The target is a DUF5655 domain-containing protein.

Target sequence: MPHRDRSIGGKAYIFCQKNAMTKPDDAFTVESHFEGKDDSVRRIYDRLLKEARRFGPVMEEPKKTSIHLVNRTAFAGVATRQHALILTIKSDRKLSSPRIHKSEQTSVKRFHHQVKVNSPAEIDSELVSWLQDAYALSG

Starting nanobody, numbered sequentially along the chain: QVQLQESGGGLVQPGGSLRLSCAASGSSISDASLGWYRQPPGKQREWVATILPNGGTLYADSVKGRFAISRDNAKNTVYLQMNDLKPEDTAVYYCNAFFNSVDSWGQGTQVTVSS

Co-folded model of the target and the binder:
Amino acid sequence: MPHRDRSIGGKAYIFCQKNAMTKPDDAFTVESHFEGKDDSVRRIYDRLLKEARRFGPVMEEPKKTSIHLVNRTAFAGVATRQHALILTIKSDRKLSSPRIHKSEQTSVKRFHHQVKVNSPAEIDSELVSWLQDAYALSG
Amino acid sequence: QVQLQESGGGLVQPGGSLRLSCAASGSSISDASLGWYRQPPGKQREWVATILPNGGTLYADSVKGRFAISRDNAKNTVYLQMNDLKPEDTAVYYCNAFFNSVDSWGQGTQVTVSS
């Protein structure tokens, strides 16, 4: 006798419901953060995400004001502006680079560092190394 | 709040030079990251150069070796020296100041490089 618990209908219903439903919380999409912004801002983000995914899996968690880049935990945040993006990077130390616009100590061993990124070319080996360290802390 | 006003634009022949100035008023620029962007005809605004509060500089690849950004905090002014100008450098050039997560922009100055 077939068992109802083996029915695929519930699993298929869950997938269909995800496709058919839009909730206010789901209104925050990656794409919505780029509405009305220069094409160059999307190019910066795409390059950033490409470099980060060389370290391993990265989930994009769009929030109201930023996109969180997540491994097990968030290692970076991206806030878009009209002509640039603001990148916040998790770190276990205070970085003393002139590129860092703002630093905030969030706990005894954790810092958040804010960098304004104006073009894909600014995603250089230094910035990539900071992202790689942040990624390692999140895993 | 800082107000920015660009000057020094004009018409120049290829290979020529121009120096752009951006005068700030209302607040000191000493702690700001200062920059230049440009908007070529029919294109979106693109980044050109940044000078950080400590004097460190960054340049777009297209202008490296030809352009030099500098700042004079005593005069509350940022400059862009543009050498070996090319027709591709034709654009409206905008000054930018970034401080406390806030951007301030000038109204722009036209640079035209044409024979």

All structures and binding outcomes described here are computational predictions, not measurements.

## Round 1: S33L+N54D

The binder's Ser33, in CDR1, grazes target His101, while Asn54, in CDR2, rests on target Pro98. As a result of S33L+N54D, much predicted affinity is lost. No reliable bound structure emerges to show which mutation is responsible, and the starting design remains the current lead.

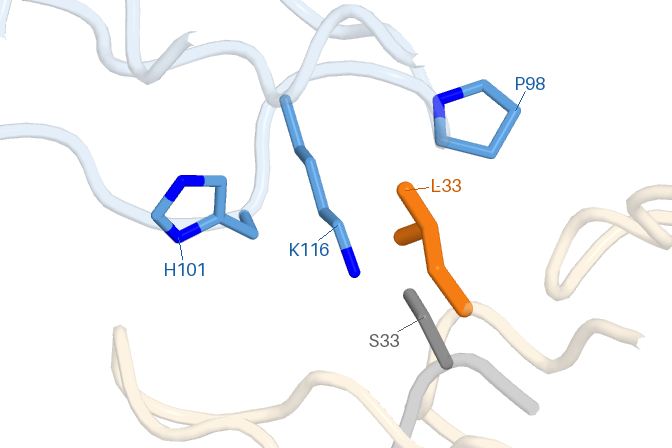
S33L near target Pro98, His101 and Lys116, with the old side chain gray, the new one orange and target residues blue. Each close-up shows one of several predicted models, with close polar atoms joined by dashes; some don't hold up in repeat predictions, and the text doesn't count them.

## Round 2: F98W+S101D

In CDR3, Phe98 lies against target Ile86, His101 and Lys116. Ser101 hydrogen-bonds to target Gln114 and, through its backbone, to target Arg81. With F98W+S101D, predicted binding goes down sharply. The variant has no dependable placement. The larger ring may crowd the site, or the new charge may be unwelcome.

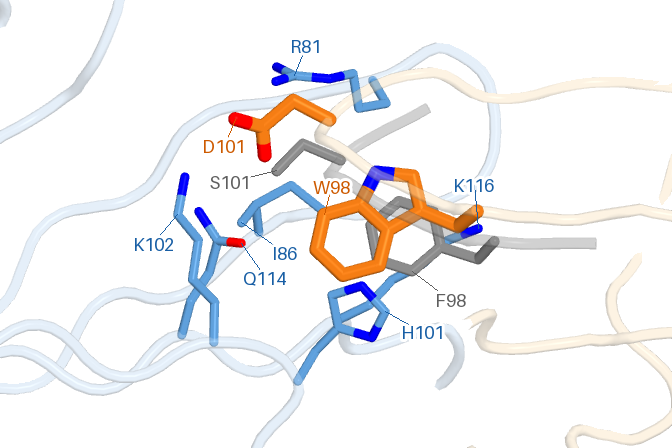
F98W+S101D among target Arg81, Ile86, His101, Gln114 and Lys116.

## Round 3: L58N+S101N

Leu58, in CDR2, only brushes target Glu122, and Ser101 bonds to target Arg81 and Gln114. As long as L58N+S101N is included, the binder is expected to outbind the current lead, so both mutations are carried forward.

Asn58 still makes little contact, while Asn101 keeps the backbone bond and trades the Gln114 bond for a second one to Arg81. The amide's longer reach may help, as may removing a hydrophobic group beside Glu122, but the two effects cannot be separated.

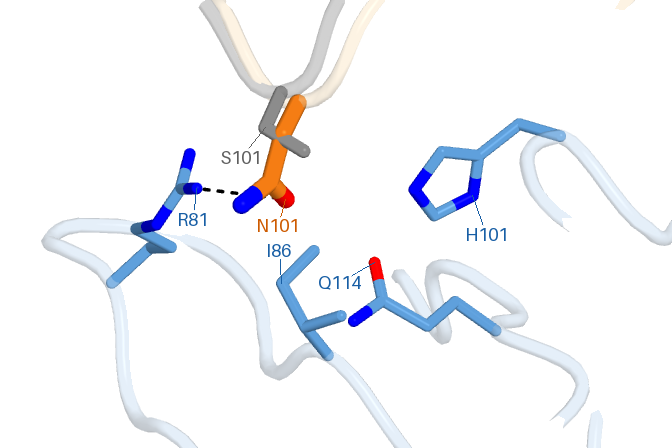
S101N beside target Arg81, Ile86, His101 and Gln114.

## Round 4: N96E

Asn96, in CDR3, hydrogen-bonds to target Lys116. If N96E is made, binding is predicted to be better, and the mutation joins the current lead.

Glu96 forms a salt bridge with Lys116, and pairing opposite charges probably explains the gain. Nearby, binder Asn101 gives up its extra bond to target Arg81 and gains bonds to target His101 and Gln114, which may also contribute.

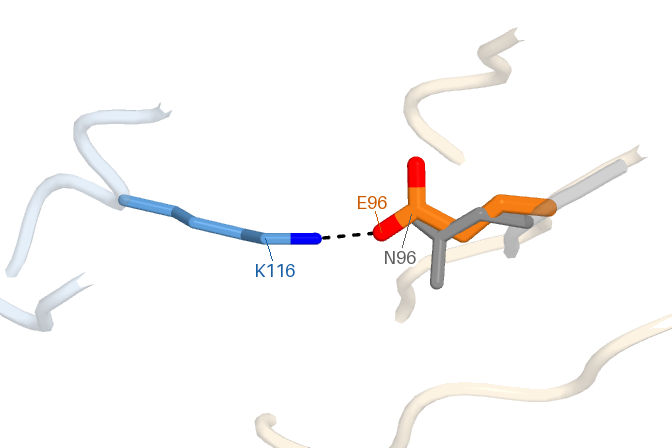
N96E beside target Lys116.

## Round 5: E96Q+N101Y

Glu96 pairs with target Lys116, and Asn101 bonds to target Arg81, His101 and Gln114. The binder is altered by E96Q+N101Y, and its modelled grip is greatly loosened. No convincing complex forms. Glutamine removes the charge needed for the salt bridge, and tyrosine may be too bulky, so either could be at fault.

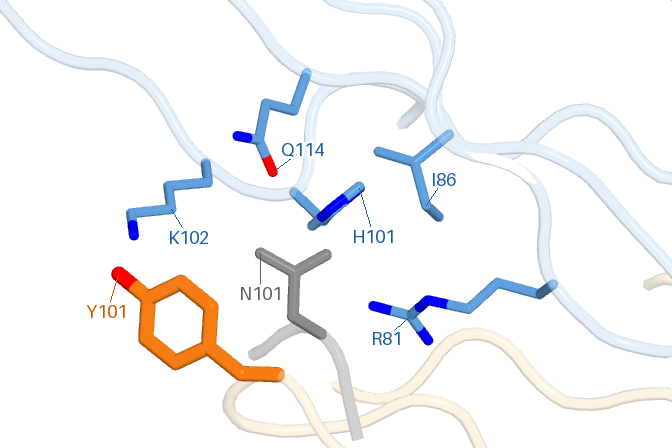
N101Y, laid onto the earlier design's pose, near target Arg81, Ile86, His101 and Gln114.

## Round 6: F98Y

This mutation adds a hydroxyl to the ring that contacts target Ile86, His101 and Lys116. Compared with the current lead, the computed outcome for F98Y is a large loss. The binder's position becomes uncertain. One possible reason is the cost of burying a polar group without a hydrogen-bond partner.

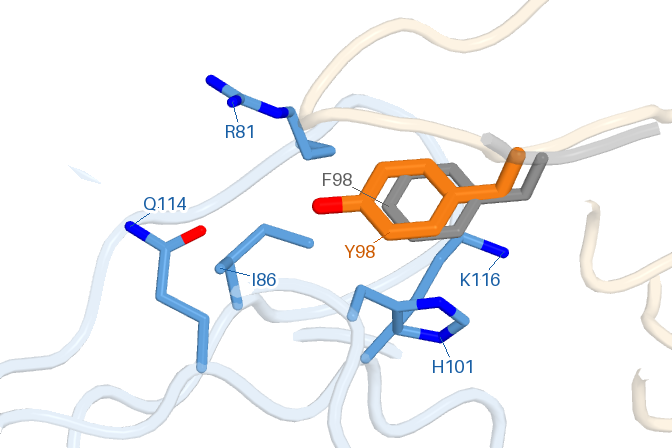
F98Y among target Arg81, Ile86, His101, Gln114 and Lys116.

## Round 7: L52Y

In the current lead, Leu52 of CDR2 sits against target Pro98 and Arg99. As a result of L52Y, a great deal of predicted affinity is gained, and the mutation is kept.

Tyr52 touches the same two loop residues, so new partners do not explain the gain. A broad aromatic ring plausibly covers proline and arginine better than a branched leucine does.

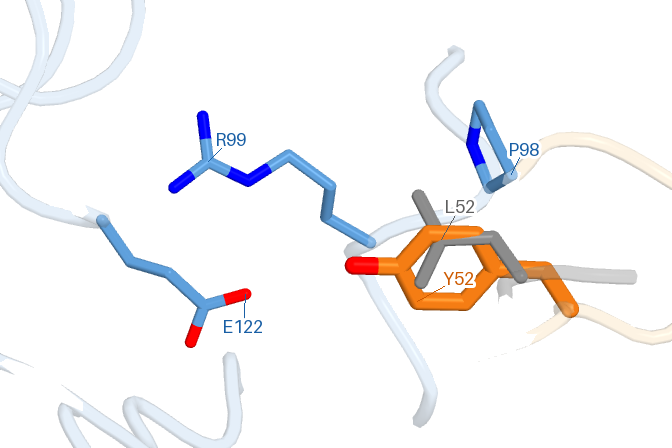
L52Y near target Pro98, Arg99 and Glu122.

## Round 8: F98Y

With Tyr52 now in the binder, Phe98 still meets target Ile86, His101 and Lys116. With F98Y, predicted binding goes down, and phenylalanine stays.

Tyr98 retains those partners, but binder Asn101 loses its bond to target Gln114. The penalty is milder than in round 6, yet both results suggest that the hydroxyl fits poorly here.

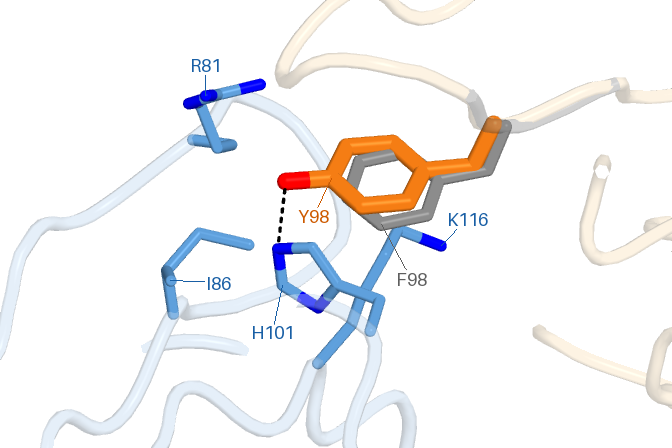
F98Y among target Arg81, Ile86, His101 and Lys116.

## Round 9: N54Q+D103V

Asn54 leans on target Pro98, and Asp103, in CDR3, forms a salt bridge with target Lys116. As long as N54Q+D103V is included, the binder is expected to fall far short of the current lead.

Gln54 and Val103 keep only glancing contact with those partners. Losing the charge pair is a plausible cause, though weaker packing at Pro98 may matter too.

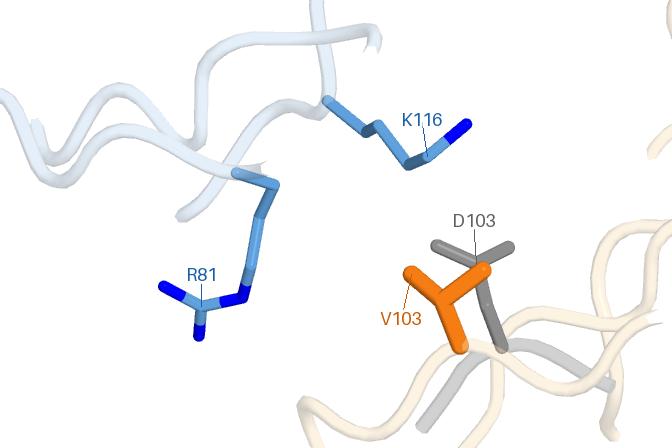
D103V near target Arg81 and Lys116.

## Round 10: F98L

The Phe98 ring spans target Ile86, His101 and Lys116. If F98L is made, binding is predicted to be much poorer. Leu98 still reaches His101 and Lys116 but no longer packs against Ile86. Hydrophobicity alone seems insufficient without the ring's size and flat shape.

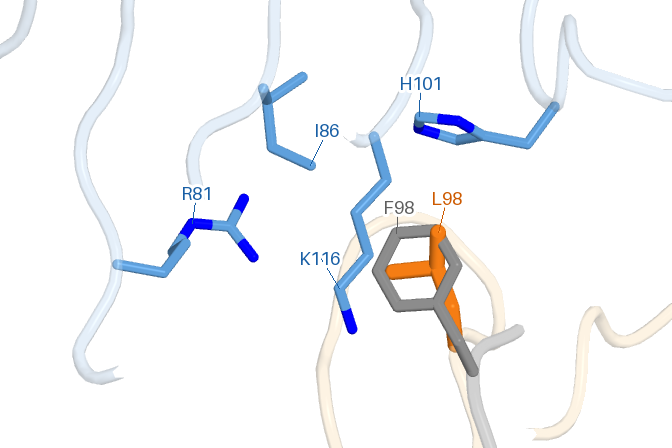
F98L among target Arg81, Ile86, His101 and Lys116.

## Round 11: D103E

This mutation lengthens Asp103, which pairs with target Lys116, by one carbon. Against the current lead, the computed outcome for D103E is a wash, and aspartate is retained.

Glu103 instead lies against target Arg81 and forms a salt bridge there. One charge pair apparently compensates for the other.

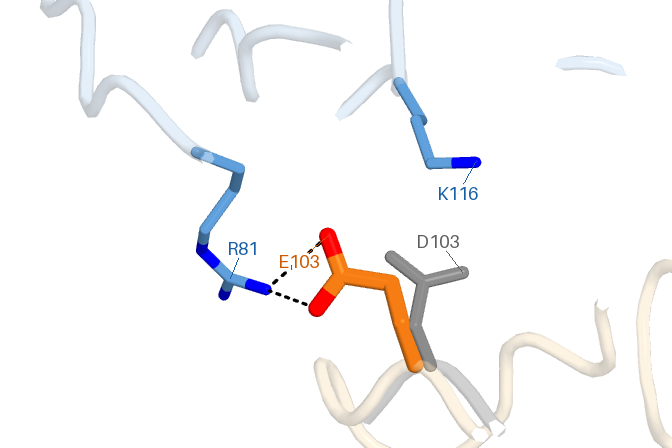
D103E near target Arg81 and Lys116.

## Round 12: N58F+F98M

In the current lead, Asn58 hydrogen-bonds to target Glu122, and Phe98 covers target Ile86, His101 and Lys116. The binder is altered by N58F+F98M, and its predicted grip is thereby much weakened.

No trustworthy pose results. Phenylalanine cannot replace the amide's hydrogen bond, and flexible methionine may be a poor substitute for a rigid ring.

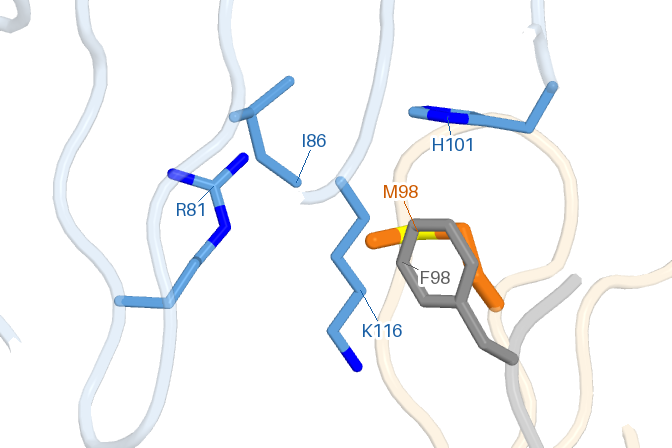
F98M among target Arg81, Ile86, His101 and Lys116.

## Round 13: N101W

Binder Asn101 bonds to target His101 and Gln114, and its backbone bonds to target Arg81. As a result of N101W, a large share of predicted affinity is lost.

Trp101 keeps bonds to Arg81 and Gln114 and adds packing against target Ile86 and Gln114, but the His101 bond disappears. A compact polar fit appears to be worth more here than added surface.

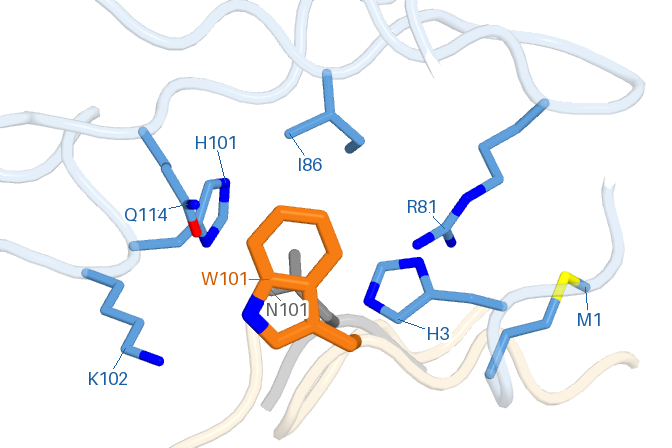
N101W near target Arg81, Ile86, His101, Lys102 and Gln114.

## Round 14: N58D

The amide of Asn58 hydrogen-bonds to target Glu122. With N58D, modelled binding drops steeply. Asp58 is about the same size but places a negative charge next to Glu122, probably turning an attraction into a repulsion.

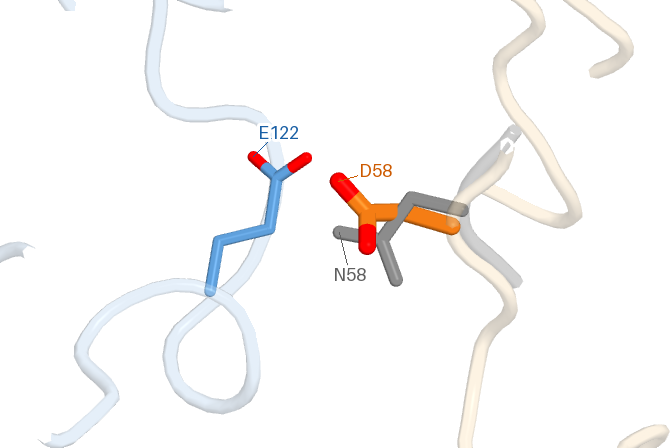
N58D beside target Glu122.

## Round 15: Y52L+F98D

Tyr52 rests on target Pro98 and Arg99, and Phe98 on target Ile86, His101 and Lys116. As long as Y52L+F98D is included, the binder is expected to underperform the current lead by a wide margin.

The variant cannot be placed with confidence. It undoes the favorable change of round 7 and puts a small, charged residue where a ring was packed, and both probably hurt.

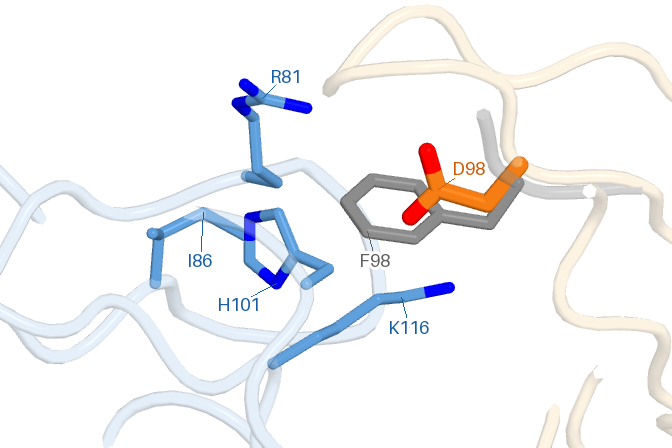
F98D, laid onto the earlier design's pose, near target Arg81, Ile86, His101 and Lys116.

## What the target wants

The best design carries L52Y+L58N+N96E+S101N. It is predicted to bind far better than the starting nanobody, with a confidently modelled interface.

Final sequence: QVQLQESGGGLVQPGGSLRLSCAASGSSISDASLGWYRQPPGKQREWVATIYPNGGTNYADSVKGRFAISRDNAKNTVYLQMNDLKPEDTAVYYCEAFFNNVDSWGQGTQVTVSS

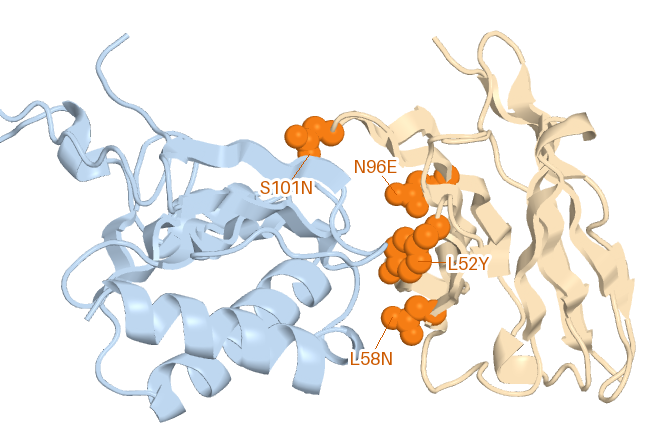
The final complex, with the target pale blue, the binder pale orange and side chains that differ from the start as orange spheres.

The predictions favor aromatic rings at two binder positions: tyrosine at 52, against target Pro98 and Arg99, and phenylalanine at 98, against target Ile86, His101 and Lys116. They favor acids at 96 and 103 to pair with target Lys116, although glutamate at 103 does about as well by turning to target Arg81. Small neutral amides suit position 58, facing target Glu122, and position 101, facing target His101 and Gln114.

Binder Asn54 adds contact with target Pro98 but is never varied alone. The binder's framework also carries part of the interface, though its preferences are untested. Tyr37, Arg45 and Trp105 gather on target His83, Tyr37 bonds to target Asn118, Trp47 covers target Asn118, Ser119 and Glu122, and Gln44 meets target Asp38 and Asp39.

The predictions argue against a negative charge at 58, a bulky ring at 101 and replacing Phe98, even with tyrosine or leucine. They also suggest keeping the charges at 96 and 103, although their removal is tested only alongside other mutations.